# Side-chain swaps in a nanobody against the global nitrogen regulator

The target was the global nitrogen regulator from Pseudomonadota, in a sequence that may represent one domain of the protein. The site was largely helical, combining a stretch near the N-terminus with part of a central helix and residues near the C-terminus.

Target sequence: MPHHHNPNQNRLLAALPPQELESLLSHLQVIHLKAGEQLAEPGECLGHVYFPIDSAISLLYRLESGETAGVAVIGNEGMFSVAQALGGAAMPYWATVETSGHVFQVAADTLDKMSKCMSGLQHTLLLYAQASLTQVAQAVVCGKHHSLLNQFCQHLLLINDKSLSNDFRLTHEAIANMLGVRRETITEVAGELRDQGLIEYSRGHIKVLDRPQLEKLCCECYGVVREEFTRLLGVAQ

Starting nanobody: QVQLVESGGGLVQPGRSLRLSCAASGYTYPLLAMAWYRQAPGKQRELVASIGGLGYIDYADSVKGRFTISRDNGKNTVYLQMNSLKPEDTAVYYCNVVGSEYWGQGTQVTVSS

The predicted pose of the binder on its target:
């Protein structure tokens, strides 16, 4: 495996006390995740947790009807799953790789044990958990009060933030699953943004052309979440 | 690709101060977990100070109260303020991206009368 990756590529790992991070280094492995890969099913106790480098992981809830809605998108500002790391049980979500990339992997029980005896690690994980609660809560508010166009723009901004590129592998179907709408509806909204020159897309790829205008079309929710991560974790996202 | 350049070393009298800087370039992500190490002739490289992204700081016992690590995220530069210097502080000082192979070439600090 190439050894060009280091923990500063994940902002949550870089936030840890350096001495505690050094203790963790021997337990980290770098792996590559492919878009569409499923990392977890509801109720599954995971053997490993993940700290993204340039991959994005989506959490999805699936109704009995088969309909889905996005719970969160996790990139290099965070980890999947903080609940496993704190000794919690499995999550009621599907976890799927949204964009291909590399992650740091560590055994879940190793991180759980370390967080119980390393107060800085535990504190950092708790702050991330609080920021994650705000993210999920804001998604609920956004879904109830904001337009699909606002939510689409927010999703693109989140993926763009978590990618090292303005051109990323993201299908209209993946976005539809996250936003809880039909694929054709996403294609219509994407077409409106393309017609305005804000994005370009081709088979399975979306390119952000005018991020400032995308931000103007986005609702307040994007900023609220970004500010919360900055307030709690102290690093611009 | 990541390059670290230390500066600010020199020859000083005991009791005086120096401020070291470590400037980073060639990075594609914020360099938040950083450390200063030092190596005296014939000795092993030792940790002097480290700083994490949330501002967690650690110091070697031999420098506590005299040295201060800090950073300027806008310039992606890490500093080591060294006060009350002693002859024992004489060494080459290196900066390092924690958990990586990235090291600077070092800057010499010599404390003597």

Every structure and every judgment of binding here came from prediction, not measurement. Residues are numbered sequentially along each chain, without an antibody numbering scheme. In each trial, a script applied swaps to the best design so far, called the incumbent, and the variant was compared with it.

## Trial 1: Gly53Asp

Binder Gly53, in CDR2, formed a backbone-to-backbone hydrogen bond with target Ala14. With aspartate there, the design ranked far lower and was discarded. No reliable binding pose emerged. The close approach of the two backbones probably left little room for a side chain.

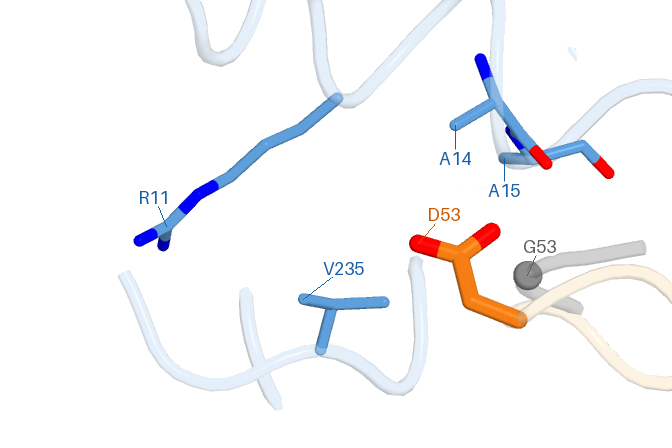
Gly53Asp is shown near target Arg11, Ala14 and Ala15, with the old residue gray, the new one orange and the target's residues blue. In every panel, a dashed line is a polar contact in that particular model; only those that persist from model to model count as bonds in the text.

## Trial 2: Thr28Glu+Gly52Ala+Asp58Glu

Binder Thr28 in CDR1 grazed target Leu164. In CDR2, Gly52 lay lightly against target Ala14, Leu16 and Pro18, and Asp58 hydrogen-bonded to target Gln19. The triple swap was predicted to bind more weakly and was dropped.

Ala52 rested on target Pro18, Glu58 touched target Gln19 without the hydrogen bond, and Glu28 remained peripheral. Binder Tyr29 and Tyr56 lost their packing against target Asn6 and Leu16, respectively. The fit may have loosened, but no single swap could be blamed.

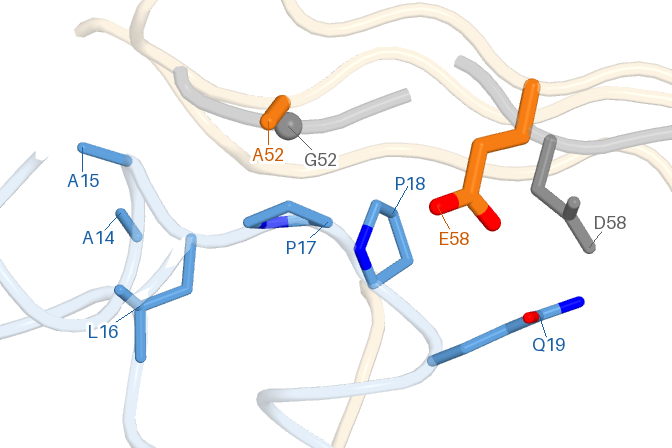
Gly52Ala and Asp58Glu are shown along target Ala14 through Gln19.

## Trial 3: Leu32Gly

In CDR1, Leu32 lay against target Ala14 and Val235, while its backbone hydrogen-bonded to target Asn8. Removing its side chain was expected to hurt greatly, and the incumbent stayed. The variant could not be placed with confidence. Glycine likely gave up nonpolar contact and made the loop more flexible.

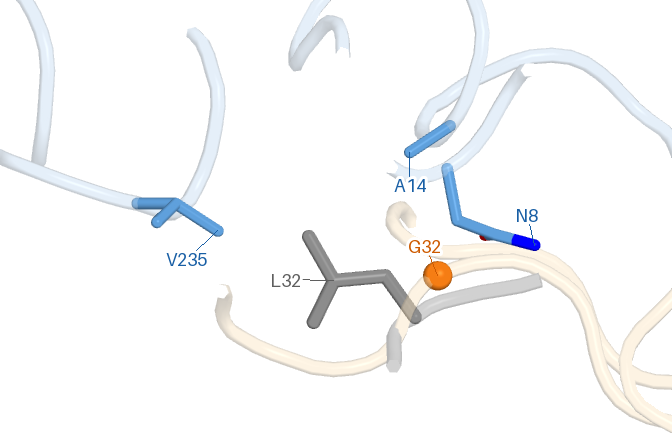
Leu32Gly is shown with target Asn8, Ala14 and Val235.

## Trial 4: Ala33Ser+Gly52Ala

The backbone of CDR1 residue Ala33 hydrogen-bonded to target Asn8, and binder Gly52 skimmed the surface around target Pro18. The pair ranked about level with the incumbent and was not retained.

Ser33 kept the backbone bond and added contact with target Ala14, while Ala52 met target Pro18. Binder Val97, however, no longer packed against target Asn8. Both small side chains apparently fitted, with gains and losses perhaps cancelling.

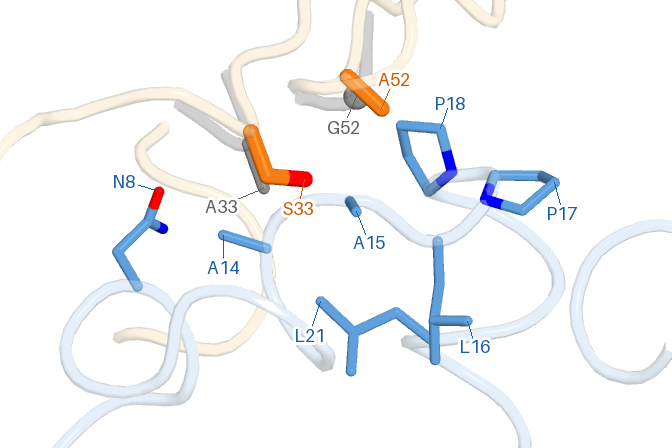
Ala33Ser and Gly52Ala appear beside target Asn8, Ala14 and Pro18.

## Trial 5: Leu32Tyr+Ser50Leu

Binder Leu32 contacted target Asn8, Ala14 and Val235, and Ser50 in CDR2 sat against target Pro18. Enlarging both was computed to be highly unfavorable, so neither swap was kept. The prediction gave no dependable pose. Crowding was plausible, although either position could have caused it.

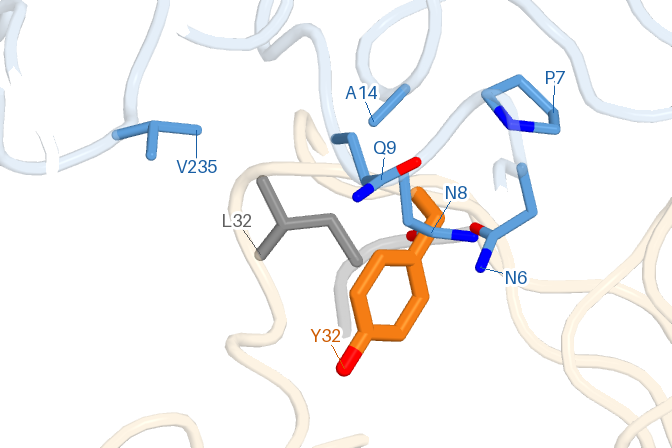
Leu32Tyr is shown among target Asn8, Gln9, Ala14 and Val235.

## Trial 6: Ile51Leu+Tyr56Arg

Within CDR2, Ile51 only brushed target Pro18, whereas Tyr56 covered target Leu16, Pro17 and Gly120. The variant ranked far below the incumbent and was rejected. Its placement was uncertain. A flexible, charged arginine may have been a poor substitute for a ring on this nonpolar patch, though an effect of Leu51 could not be excluded.

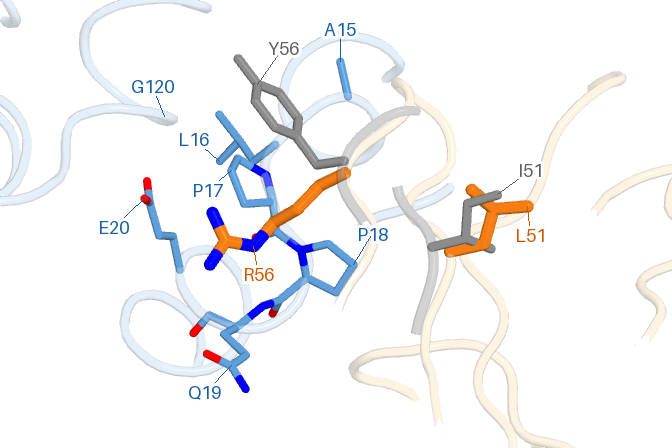
Ile51Leu and Tyr56Arg are shown with target Leu16, Pro17, Pro18 and Gly120.

## Trial 7: Gly53Trp

Tryptophan replaced binder Gly53, the backbone partner of target Ala14. The modelled interaction became much weaker, and glycine stayed. No convincing complex was obtained. Similar results from an acidic and an aromatic residue suggested a need for glycine's size or backbone freedom.

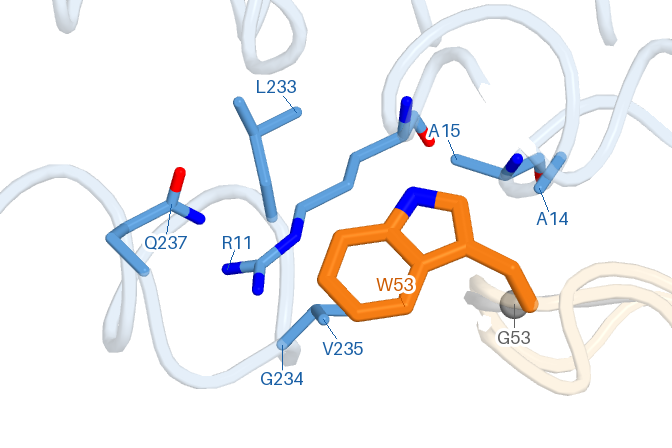
Gly53Trp appears near target Arg11, Ala14, Ala15 and Val235.

## Trial 8: Gly52Tyr

Binder Gly52 made only glancing contact with target Ala14, Leu16 and Pro18. The tyrosine variant was predicted to bind far more weakly and was set aside. It had no well-defined pose. Since alanine had been tolerated in trial 4, the space probably admitted a methyl group but not a ring.

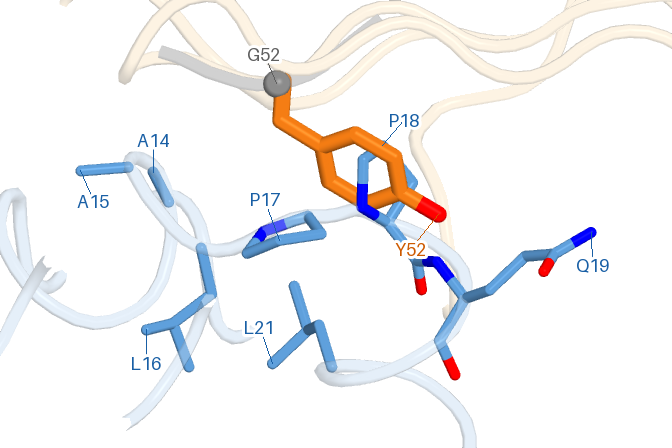
Gly52Tyr is shown beside target Ala14, Leu16, Pro18 and Leu21.

## Trial 9: Leu31Ile+Gly53Leu

Leu31 in CDR1 just reached target Asn8, and binder Gly53 held its backbone bond to target Ala14. Together these swaps were expected to hurt severely, leaving the incumbent in place. New contacts could not be assigned reliably. Loss of Gly53 was the likelier cause, given the other swaps there, but Ile31 was not tested alone.

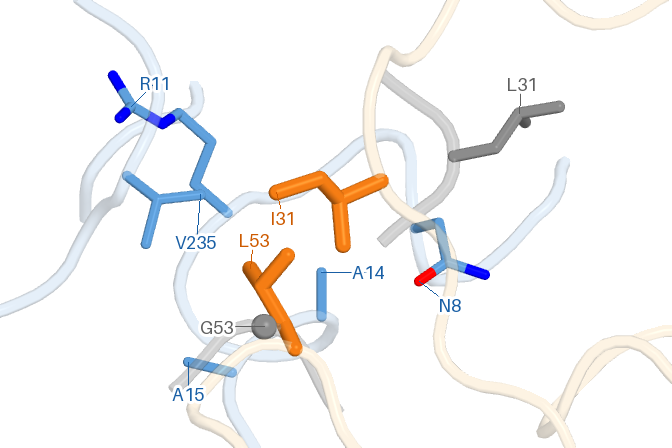
Leu31Ile and Gly53Leu are shown with target Asn8, Arg11 and Ala14.

## Trial 10: Leu54His

In CDR2, Leu54 nestled against target Ala15, Thr124 and Leu233. Histidine was computed to be strongly unfavorable and was not adopted. The binding arrangement was unresolved. Its rigid ring may have fitted poorly into the space that leucine occupied.

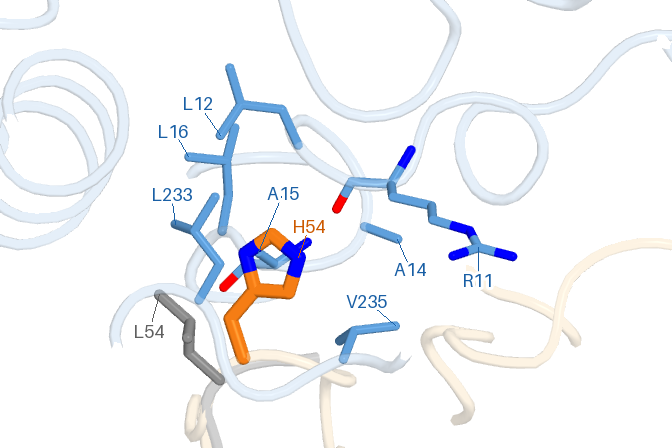
Leu54His appears among target Arg11, Ala15, Leu233 and Val235.

## Trial 11: Ala33Ser+Asp58Asn

Binder Ala33 bonded through its backbone to target Asn8, and binder Asp58 both touched and hydrogen-bonded to target Gln19. This variant ranked higher and became the incumbent.

Ser33 again kept its bond and added contact with target Ala14, while Asn58 only grazed target Gln19. The extra packing or the removal of a negative charge may have helped. The contacts did not clearly explain the gain, and neither swap was tested alone.

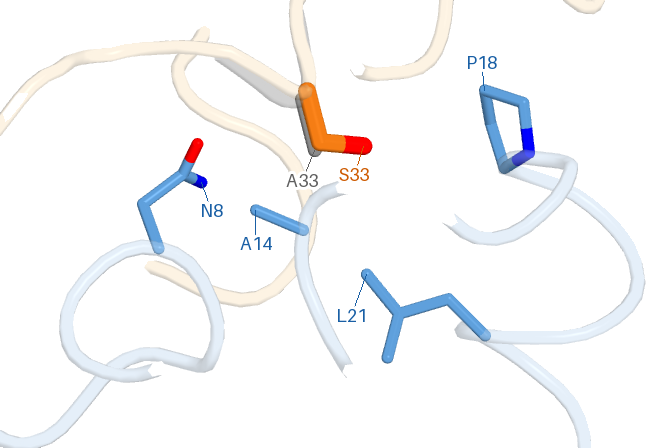
Ala33Ser is shown with target Asn8, Ala14, Pro18 and Leu21.

## Trial 12: Val97Thr

In the new incumbent, CDR3 residue Val97 made marginal contact with target Asn6 and Asn8. With threonine, the nanobody was predicted to bind more tightly, and the swap was carried forward.

Thr97 hydrogen-bonded to target Asn6, which lost its bond to binder Tyr29 and its packing with binder Ser100. Binder Leu31, Val98 and Tyr102 gained contacts with target Asn8, Leu21 and Pro2, respectively. Threonine probably suited the position because it kept valine's branched shape while offering a hydroxyl to a nearby amide.

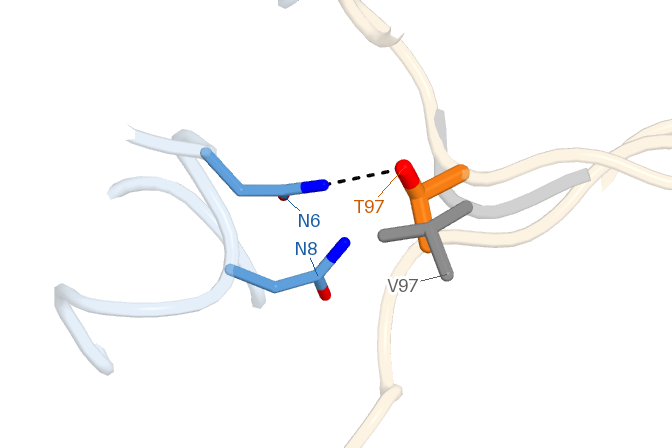
Val97Thr is shown next to target Asn6 and Asn8.

## Trial 13: Leu54Glu+Gly55Arg

Binder Leu54 still lay against target Ala15, Thr124 and Leu233, and now shared a backbone hydrogen bond with that alanine. Its CDR2 neighbor Gly55 had no consistent target contact. The modelled interaction was essentially unchanged by the pair, and the incumbent stood.

Glu54 merely brushed target Gly234, but Arg55 lay against target His123 and hydrogen-bonded to the backbone of target Leu232. Binder Tyr56 gained contact with target Ala15 and a bond to the backbone of target Gly120, and binder Leu47 reached target Gln19. Binder Thr97 lost its bond to target Asn6, and binder Tyr102 left target Pro2. The new contacts may have offset these losses and the removal of leucine.

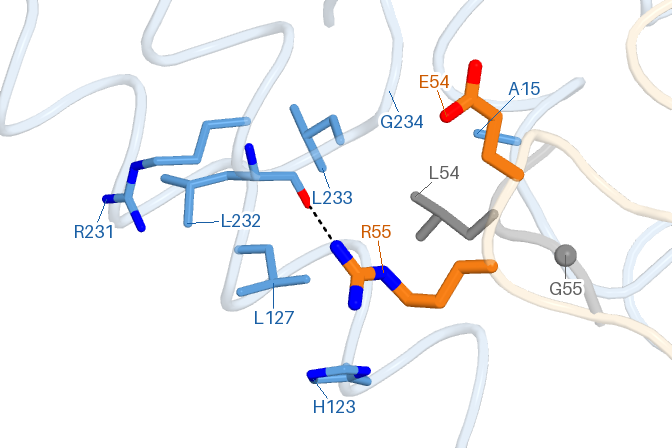
Leu54Glu and Gly55Arg appear with target Ala15, His123, Leu232 and Gly234.

## Trial 14: Leu54Glu+Gly55Arg+Tyr102Leu

The same CDR2 pair, replacing the well-packed Leu54 and the unengaged Gly55, was combined with a swap in CDR3. There, Tyr102 touched target Pro2 and hydrogen-bonded to the backbone of target Met1. The combination was computed to be favorable, and all three swaps entered the incumbent.

Glu54 settled against target Gly234, Arg55 bonded to the backbone of target Leu232, and Leu102 made no persistent target contact. Comparison with trial 13 pointed to Tyr102Leu as the deciding change in this background. Its own contacts did not explain why, so the effect may have been indirect.

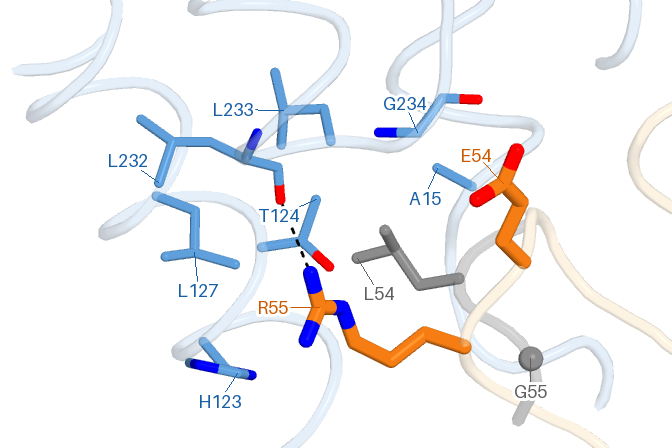
Leu54Glu and Gly55Arg are shown near target His123, Thr124, Leu232 and Gly234.

## Ala33Ser+Leu54Glu+Gly55Arg+Asp58Asn+Val97Thr+Tyr102Leu

The design from trial 14 was the best overall. It ranked far higher than the start, and its interface was predicted with confidence.

Final nanobody: QVQLVESGGGLVQPGRSLRLSCAASGYTYPLLSMAWYRQAPGKQRELVASIGGERYINYADSVKGRFTISRDNGKNTVYLQMNSLKPEDTAVYYCNTVGSELWGQGTQVTVSS

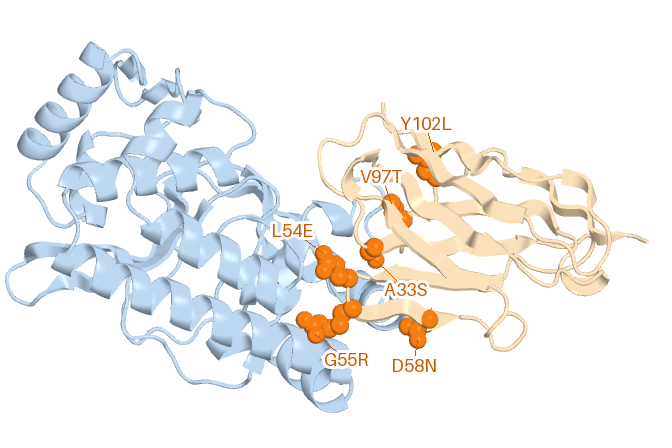
The whole final complex is shown with the target pale blue, the binder pale orange and the side chains that differ from the start as orange spheres.

## What the target wanted from a binder

The predictions favored a close fit around target Asn8 and Ala14. Binder Leu32 and a small residue at 33, finally serine, bonded through their backbones to the asparagine and rested against the alanine. Binder Gly53 supplied the backbone bond to target Ala14, and the ring of binder Tyr56 covered target Leu16, Pro17 and Gly120. Binder Tyr29 and Val98 added packing but were never varied.

Neutral polar side chains appeared to suit the target's amides: in the final model, binder Thr97 and Asn58 hydrogen-bonded to target Asn6 and Gln19, respectively. Binder Arg55 reached the target's C-terminal backbone, although it and Glu54 ranked higher only alongside Leu102.

On the binder, the predictions argued against replacing Gly53, placing a large ring at 52, stripping the side chain from 32 or putting histidine at 54. They also disfavored enlarging 32 and 50 together, and combining Ile51Leu with Tyr56Arg.